The target is a helix-turn-helix transcriptional regulator from Phenylobacterium sp.: MDERAIYRAVGRRLRQRRRFLDLTLEDIARACSVSFQQIQKYESGTSAISVAKLVVLADALQVPASFFVENLNFESRPRTDAEVESFRANAA

The starting binder is an antibody Fv, numbered sequentially along each chain: VH: EVQLVQSGAEVKKPGASVKVSCKASGYTFTQSLMSWVRQAPGQRLEWMGYIHFNLNPAKYNEKFTGRVTITRDTSASTAYMELSSLRSEDTAVYYCARNTPYSPRPGTIPLNYWGQGTLVTVSS VL: DIQMTQSPSSLSASVGDRVTITCRASQDIGNAVNWYQQKPGKAPKLLLYYTDKLESGVPSRFSGSGSGTDYTLTISSLQPEDFATYFCQQQPSPRMTFGGGTKVEIK

Backbone model:
């Protein structure tokens, strides 16, 4: 998995969890002492997230830091229709 | 062990306000969500809102917007729910409850620890 | 706003009976359903979350199933301590909606 694919996968998980908790970009930005634009970059995968910042984000989002990086190799393989439906249900 | 201890029962007149406290122990208070839920006699549970303790944004059920205020005092590990402009139909048991701090994908964050409840009676 | 319709509103059963309680959502809720037990004068207790996942310490006679709009809680062999009111809850986020409840009474 290349570096860009990793940033995009982490960013999708960040957005999914933030939206799941009914939080705005500003809510997370305030908790992490960064701009909401920086949170947008994290979510889109256009900016790297330092380990320290990832820990702060995980705490704010009520997940272990491993939530963002576990099973990333799963993202690079073809998905079954069932897996696609499960993923779409969680992404809302 | 996780404990949520609420303030005692209250009797109020219509038009008054009530503020219920919920003191938490046995977990890191700032790393969780806490919801407030009420139950009128013989009725379903009704979600009122929640608060992120370290983020400090309360979110509310729109049914109660304008009358409910949820706050916290992190140094005291205590959350508060204040309901204003009380009516007789606000007579209920009010619960604080902690959301599960982690949810796998896919998942929910159910209310896994509950306070003992606070009866608020509104009578003229 | 999603409505949760629970049925039956009450039922009578004997110890050892299989009991099934149904919740219907007004729209597809993606398995985001939790189940609670409540005894008189007590706070609710979590039984199941995300349709079929058993909370720690809950007996295996409790199980959940469903998808889309229709969800069930099943007690495979009713025990004396299971006489209570049961609530479903839809939870797409920290926001939530509860069903009207099902009171399970001794026959």
């Amino acid at each position: 998995m290349d570096e860009r694919a990793i940033y995009r996968a982490v960013g999708r998980r960040l957005r999914q969890r933030r939206r799941f908790l009914d939080l705005t970009l500003e809510d997370i930005a305030r908790a992490c002492s960064v701009s909401f634009q920086q949170i947008q970059k994290y979510e889109s995968g256009t900016s790297a997230i330092s380990v320290a910042k990832l820990v702060v984000l995980a705490d704010a989002l009520q997940v272990p830091a491993s939530f963002f990086v576990e099973n990333l190799n799963f993202e690079s393989r073809p998905r079954t229709d069932a897996e696609v439906e499960s993923f779409r249900a969680n992404a809302a | 062990e996780v404990q949520l201890v609420q303030s005692g029962a209250e009797v109020k007149k219509p038009g008054a306000s009530v503020k219920v406290s919920c003191k938490a122990s046995g977990y890191t208070f700032t790393q969780s969500l806490m919801s407030w839920v009420r139950q009128a006699p013989g009725q379903r549970l009704e979600w009122m809102g929640y608060i992120h303790f370290n983020l400090n944004p309360a979110k509310y059920n729109e049914k109660f917007t304008g009358r409910v205020t949820i706050t916290r005092d992190t140094s005291a590990s205590t959350a508060y729910m204040e309901l204003s402009s009380l009516r007789s139909e606000d007579t209920a048991v009010y619960y604080c409850a902690r959301n599960t701090p982690y949810s796998p994908r896919p998942g929910t964050i159910p209310l896994n620890y509950w306070g003992q409840g606070t009866l608020v009676t509104v009578s003229s | 706003d999603i409505q949760m319709t629970q049925s039956p509103s009450s039922l009578s059963a004997s110890v050892g009976d299989r009991v099934t309680i149904t919740c219907r959502a007004s729209q597809d809720i993606g398995n985001a359903v939790n189940w609670y037990q409540q005894k008189p004068g007590k706070a609710p207790k979590l039984l199941l979350y995300y349709t079929d996942k058993l909370e720690s310490g809950v007996p295996s006679r409790f199980s959940g199933s469903g998808s889309g709009t229709d969800y069930t809680l099943t007690i495979s062999s009713l025990q004396p301590e299971d006489f209570a009111t049961y609530f479903c809850q839809q939870q797409p986020s920290p926001r939530m909606t509860f069903g009207g409840g099902t009171k399970v009474e001794i026959k």

Every structure here is predicted, and every outcome comes from scoring a modelled interface, with nothing measured.

The site combines nonpolar target residues (F20, L21, L23, V63, P64) with acidic ones (D22, D27, D59), along with R17 and Q62. Each step makes substitutions in the template, the best design so far. Binder residues are labelled heavy-chain or light-chain, and unlabelled residues are the target's.

Step 1, heavy-chain Q31T with light-chain A32Y, gives a predicted loss. Heavy-chain Q31 only grazes Q62 in the template, and light-chain A32 has no stable partner. The variant cannot be placed reliably, so its contacts offer no explanation.

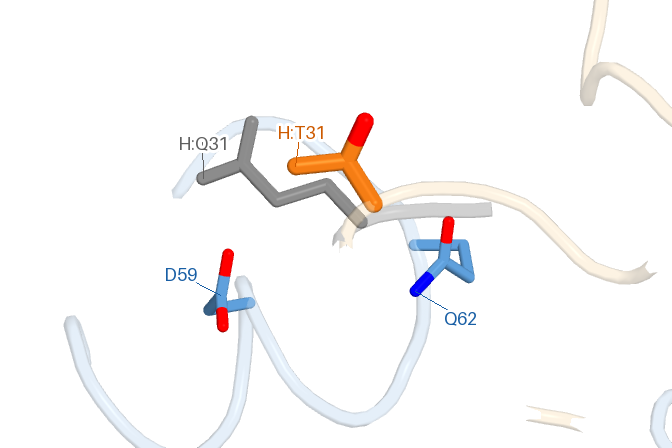
Heavy-chain Q31T overlaid on the template pose near target D59 and Q62, with the old side chain gray, the new one orange and target residues blue. These views use one predicted model apiece and draw its polar contacts as dashes; the text goes by what most predictions agree on, which may be fewer bonds.

Step 2 pairs heavy-chain L55F with light-chain R95K and is inferior by the score. The original leucine rests against L23 and A31, while the arginine forms a salt bridge with D22. The new pose is uncertain, but a bulkier ring or a shorter cation may fit these partners less well.

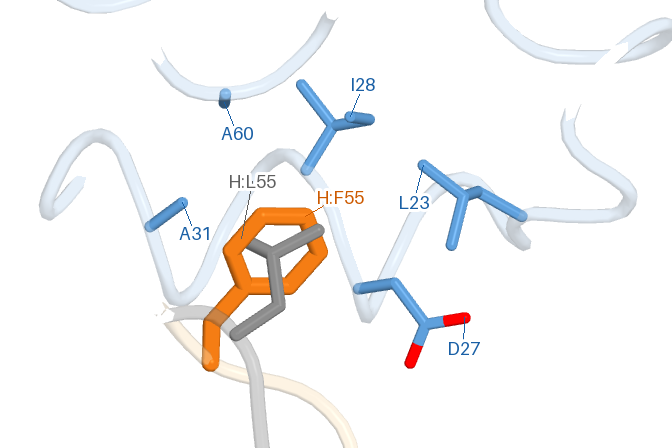
Heavy-chain L55F beside target L23, D27 and A31.

In step 3, heavy-chain P101Y/I109V, predicted affinity decreases. The proline skims R17, Q62 and V63, and the isoleucine lies against F20. Valine offers that ring less surface, though without a dependable pose neither substitution can be blamed.

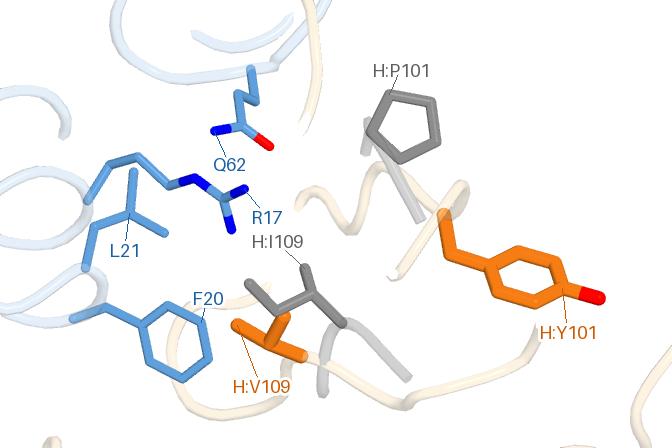
Heavy-chain P101Y/I109V with target R17, F20, L21 and Q62.

Step 4 makes light-chain A32Y alone, and the calculation disfavors it. An alanine with no lasting contact becomes a large aromatic residue, and the binding geometry is unresolved. This substitution may therefore also have contributed to the loss in step 1.

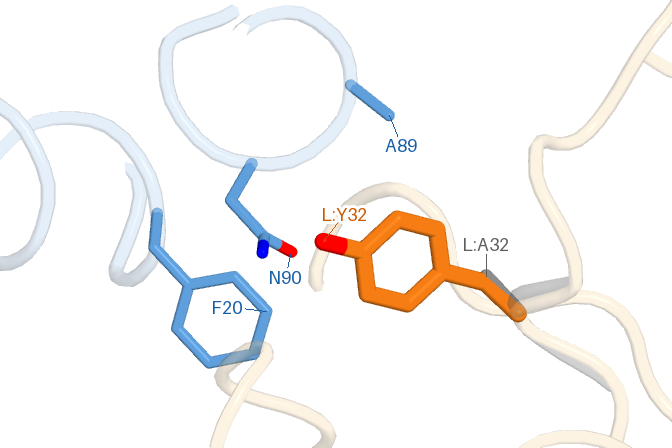
Light-chain A32Y overlaid on the template pose near target F20, A89 and N90.

Step 5, heavy-chain L55N/T108Y, yields a poorer predicted binder. Polar asparagine plausibly suits L23 and A31 less than leucine does, while tyrosine adds bulk where threonine just reaches F20. No reliable pose emerges to test either idea.

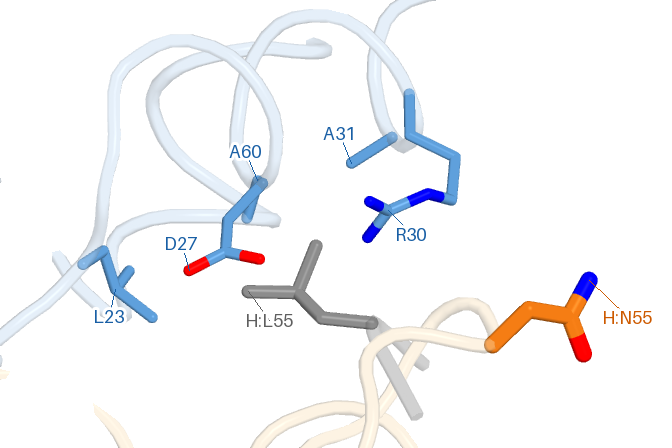
Heavy-chain L55N overlaid on the template pose near target L23, D27 and A31.

Step 6 combines heavy-chain P106N with light-chain R95K for a predicted loss. The proline has no consistent contact but may stiffen its loop, and the arginine that pairs with D22 is again replaced. The variant's placement is too doubtful to show new contacts.

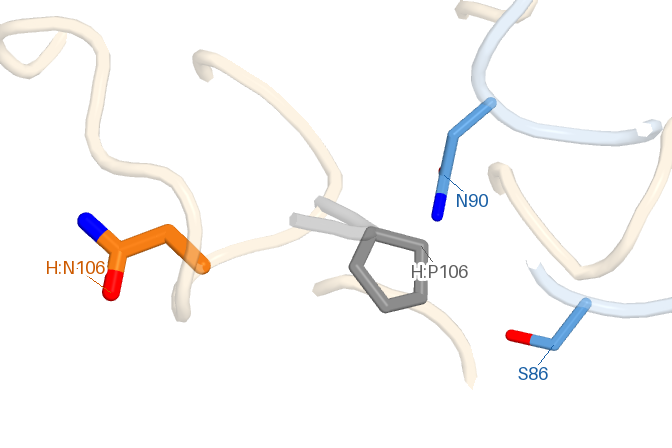
Heavy-chain P106N overlaid on the template pose near target S86 and N90.

Step 7, heavy-chain Y102A with light-chain R95P, is disfavored by the calculation. It removes both the ring covering V63 and P64 and the charge facing D22. Either removal could matter, and the model finds no convincing arrangement.

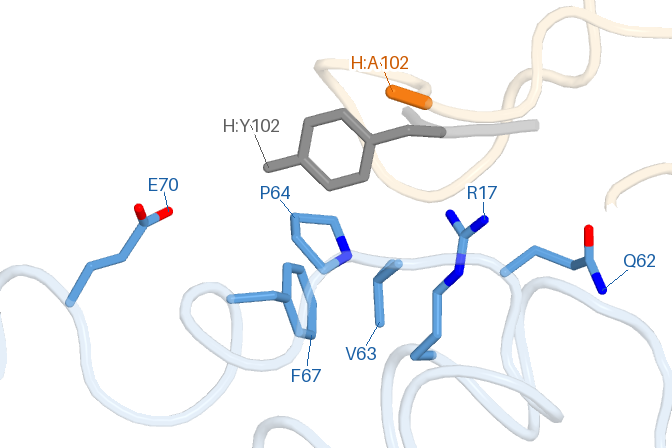
Heavy-chain Y102A overlaid on the template pose near target V63 and P64.

In step 8, heavy-chain P101K/I109F, predicted affinity increases. Where isoleucine meets only F20, phenylalanine spans F20, L21 and Q62; the lysine merely brushes D59 and Q62. The pose shifts, bringing heavy-chain Y102 against Q62 and adding hydrogen bonds from the backbones of heavy-chain S103 and P106 to the Q62 backbone and R17, respectively. The broader ring may fill this surface better, though its effect is not isolated. Both substitutions enter the template.

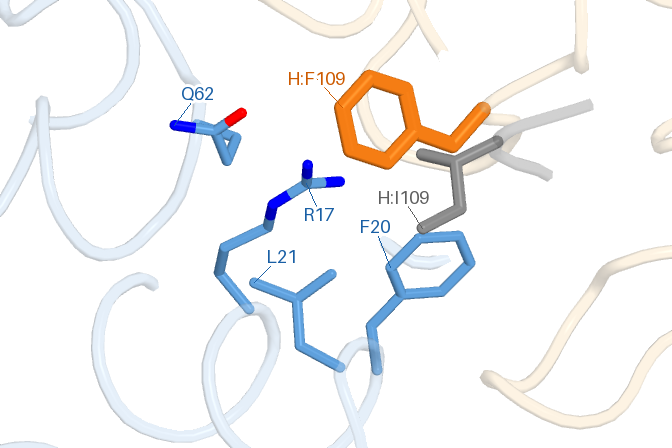
Heavy-chain I109F with target R17, F20, L21 and Q62.

Step 9, heavy-chain N54K/F109Y, is inferior by the score. Lysine trades asparagine's contact with A31 for a salt bridge to D59, and heavy-chain L33 gains a backbone hydrogen bond to Q62. Tyrosine, however, keeps only F20 of the ring's partners. Losing the packing against L21 and Q62 may outweigh the polar gains.

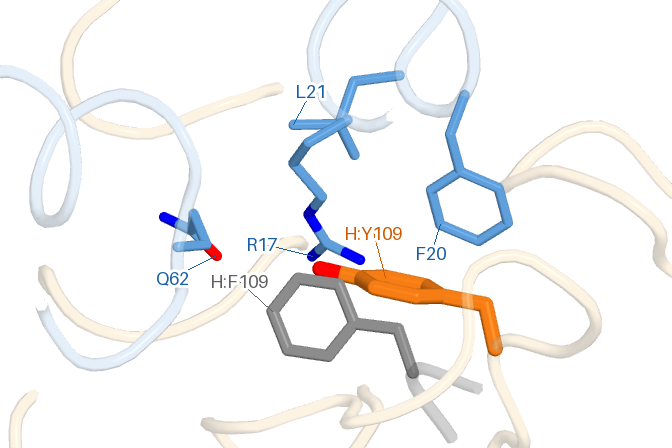
Heavy-chain F109Y with target F20, L21 and Q62.

Step 10, heavy-chain L55R/F109Y, brings a large predicted loss. Leucine in the template lies against L23 and D27. Arginine could in principle pair with that aspartate, but no trustworthy pose forms. Both substitutions add polarity at nonpolar contacts, which is a possible cause.

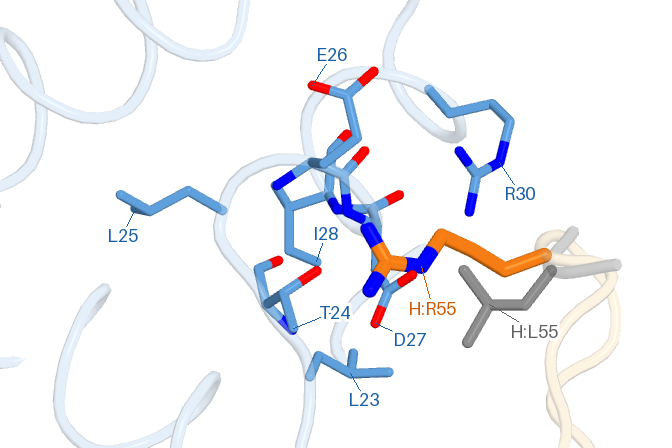
Heavy-chain L55R overlaid on the template pose near target L23, D27 and R30.

With heavy-chain H52I/N54I in step 11, predicted affinity decreases. Histidine's hydrogen bond to the A60 backbone gives way to packing against L21 and Q62, and heavy-chain I54 meets D59. The pose moves, breaking the backbone hydrogen bonds of heavy-chain Q31 to Q62 and heavy-chain P106 to R17. Nonpolar contact seems a poor replacement for these bonds.

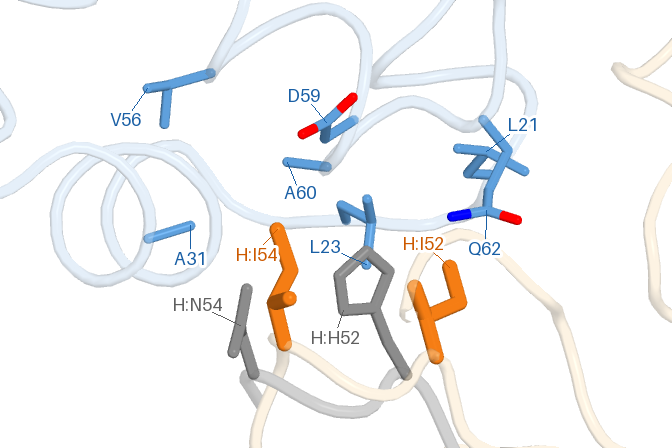
Heavy-chain H52I/N54I with target L21, D59, A60 and Q62.

Step 12, heavy-chain S32E with light-chain P92T, makes a far poorer predicted binder. The serine lightly touches Q62, as the proline does F20 and E85. Such marginal contacts do not explain so large a loss, and the variant's pose is uncertain.

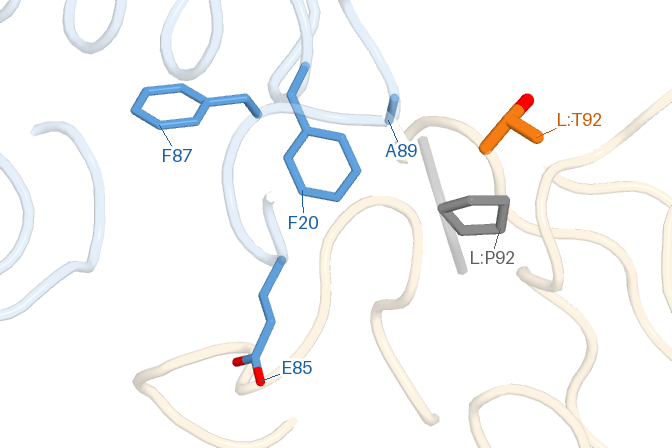
Light-chain P92T near target F20, E85 and A89.

Step 13, light-chain S93T/P94I, gives a predicted gain. Threonine settles against F20, which serine hardly reaches. Proline lies against F20, L21 and D22; isoleucine keeps L21 and adds a backbone-to-backbone hydrogen bond with F20, perhaps because it has the amide hydrogen that proline lacks. Heavy-chain K101 also forms a salt bridge with D59. Both substitutions are carried forward.

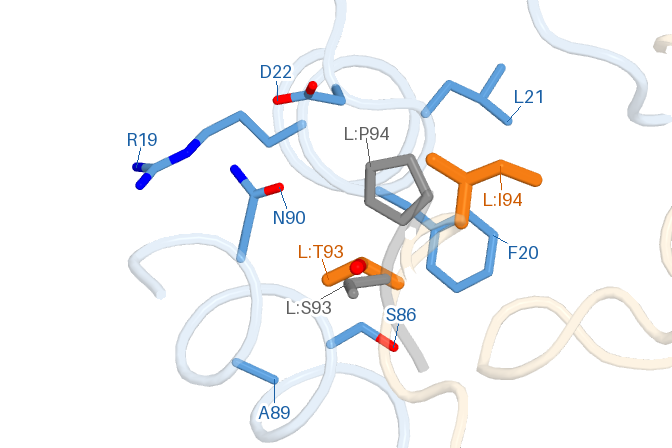
Light-chain S93T/P94I beside target F20, L21 and D22.

Step 14, heavy-chain P57K, is superior by the score. Proline scarcely meets D27, whereas lysine lies along it and forms a salt bridge. Because the substitution stands alone, the gain belongs to it, probably through charge pairing, even though heavy-chain H52 loses its packing against A60. The lysine joins the template.

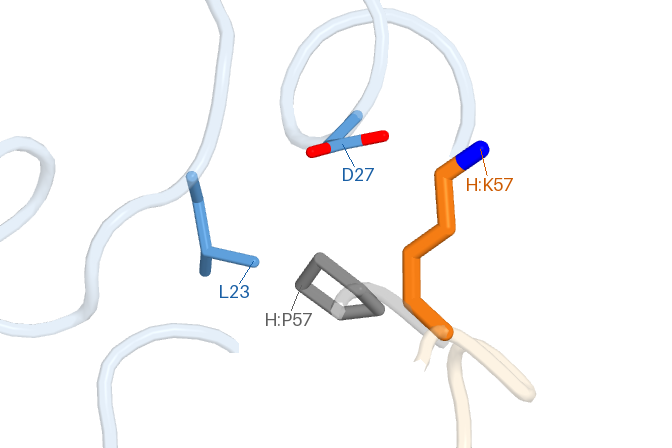
Heavy-chain P57K beside target L23 and D27.

Step 15 repeats heavy-chain Q31T with light-chain A32Y on this template, and predicted affinity decreases. Tyrosine makes hydrogen bonds that alanine does not, to S86 and the V84 backbone, but threonine loses the backbone hydrogen bond to Q62. The pose shifts, and heavy-chain P106 parts from R17 and F67. The new bonds appear to come at the expense of established ones.

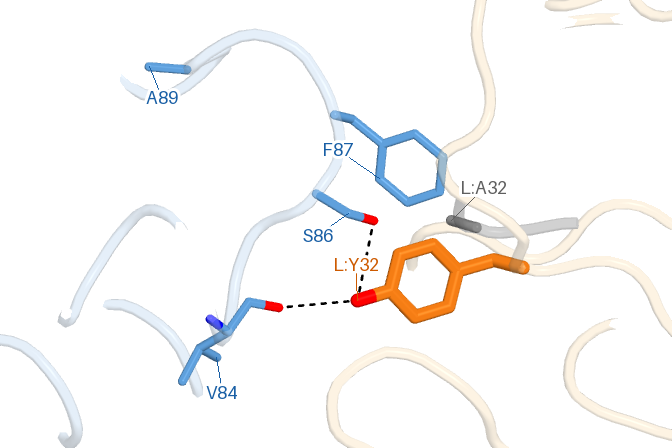
Light-chain A32Y near target V84, S86 and F87.

Step 16, heavy-chain N99L with light-chain P92Y, is disfavored by the calculation. The heavy-chain position has no stable contact before or after, and the light-chain position stays marginal. The cost looks indirect: in the altered pose, heavy-chain K57 approaches the like-charged R30, and heavy-chain S103 and P106 lose their hydrogen bonds to R17.

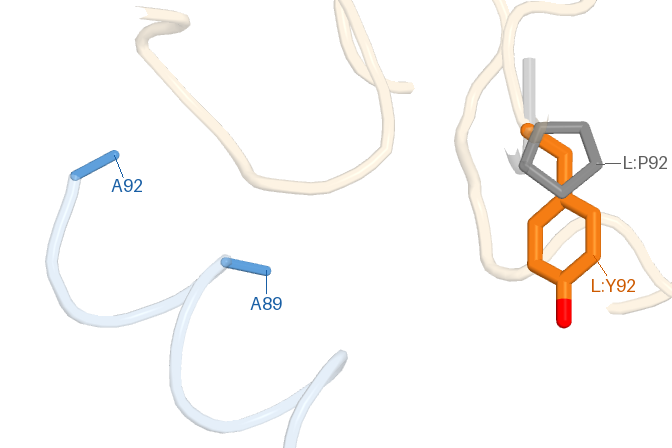
Light-chain P92Y near target A89 and A92.

Step 17, heavy-chain S32G with light-chain G30S, leaves predicted affinity essentially unchanged. The first position still grazes Q62, and the second still lacks a partner. Heavy-chain H52 gains packing against A60 and heavy-chain N54 a hydrogen bond to D59, while heavy-chain F109 loses L21. These changes may cancel, and the template stays.

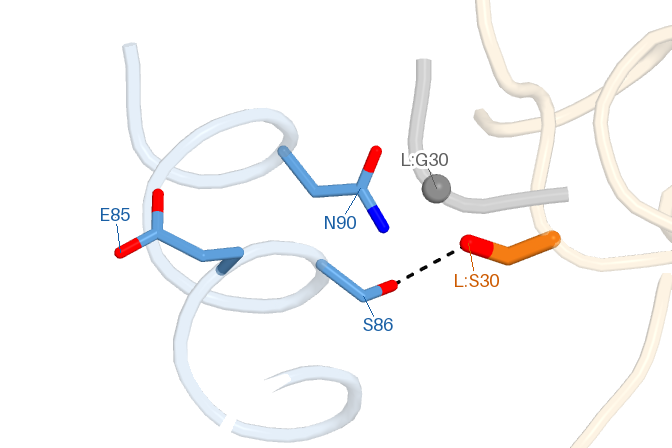
Light-chain G30S near target E85, S86 and N90.

Step 18, heavy-chain N54L with light-chain I94L, is far inferior by the score. The heavy-chain leucine presses on D59, which asparagine only brushes, and the light-chain leucine preserves isoleucine's contacts. Yet the pose shifts: heavy-chain L55 leaves A31, heavy-chain K59 leaves L23, and heavy-chain S103 loses its backbone bond with Q62. These losses elsewhere may account for the result.

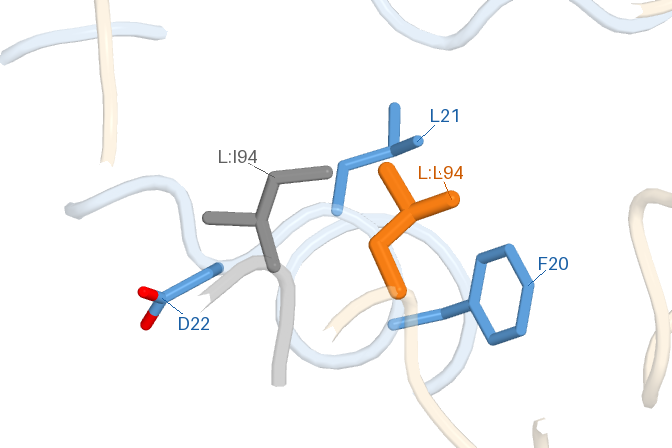
Light-chain I94L beside target F20, L21 and D22.

The best design comes from step 14 and carries heavy-chain P57K/P101K/I109F and light-chain S93T/P94I. It is a far better predicted binder than the start, with a confidently modelled interface.

Its sequence is: VH: EVQLVQSGAEVKKPGASVKVSCKASGYTFTQSLMSWVRQAPGQRLEWMGYIHFNLNKAKYNEKFTGRVTITRDTSASTAYMELSSLRSEDTAVYYCARNTKYSPRPGTFPLNYWGQGTLVTVSS VL: DIQMTQSPSSLSASVGDRVTITCRASQDIGNAVNWYQQKPGKAPKLLLYYTDKLESGVPSRFSGSGSGTDYTLTISSLQPEDFATYFCQQQPTIRMTFGGGTKVEIK

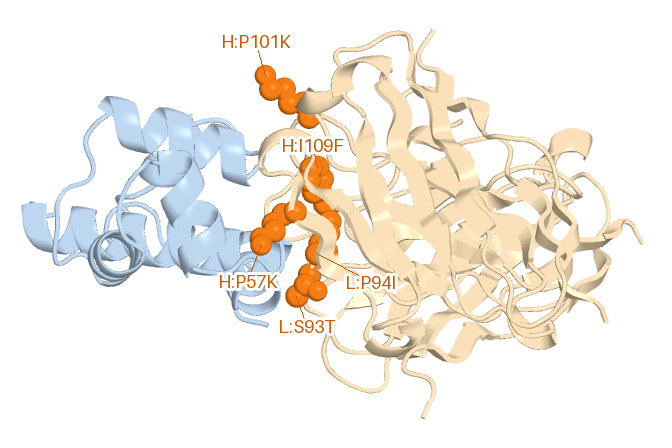
The final complex, with the target pale blue, the binder pale orange and side chains that differ from the start as orange spheres.

Against this target, the predictions favor close packing over F20 and L21, supplied by the ring of heavy-chain F109 and the branched side chains of light-chain T93 and I94. Aliphatic heavy-chain L55 covers L23 and A31, and aromatic heavy-chain Y102 covers Q62 through P64. The acidic residues are best met by cations: heavy-chain K57 and K59 at D27, and light-chain R95 at D22. Hydrogen bonds complete the interface, from heavy-chain Y50 and H52 to the target backbone, and from heavy-chain Q31, S103 and P106 to Q62 or R17.

The predictions disfavor tyrosine at light-chain position 32. On the weaker evidence of paired substitutions, they also disfavor replacing heavy-chain L55 or light-chain P92 or R95, putting longer or nonpolar side chains at heavy-chain N54, and adding a hydroxyl to heavy-chain F109. New contacts do not appear to pay when they displace the hydrogen bonds to R17 and Q62.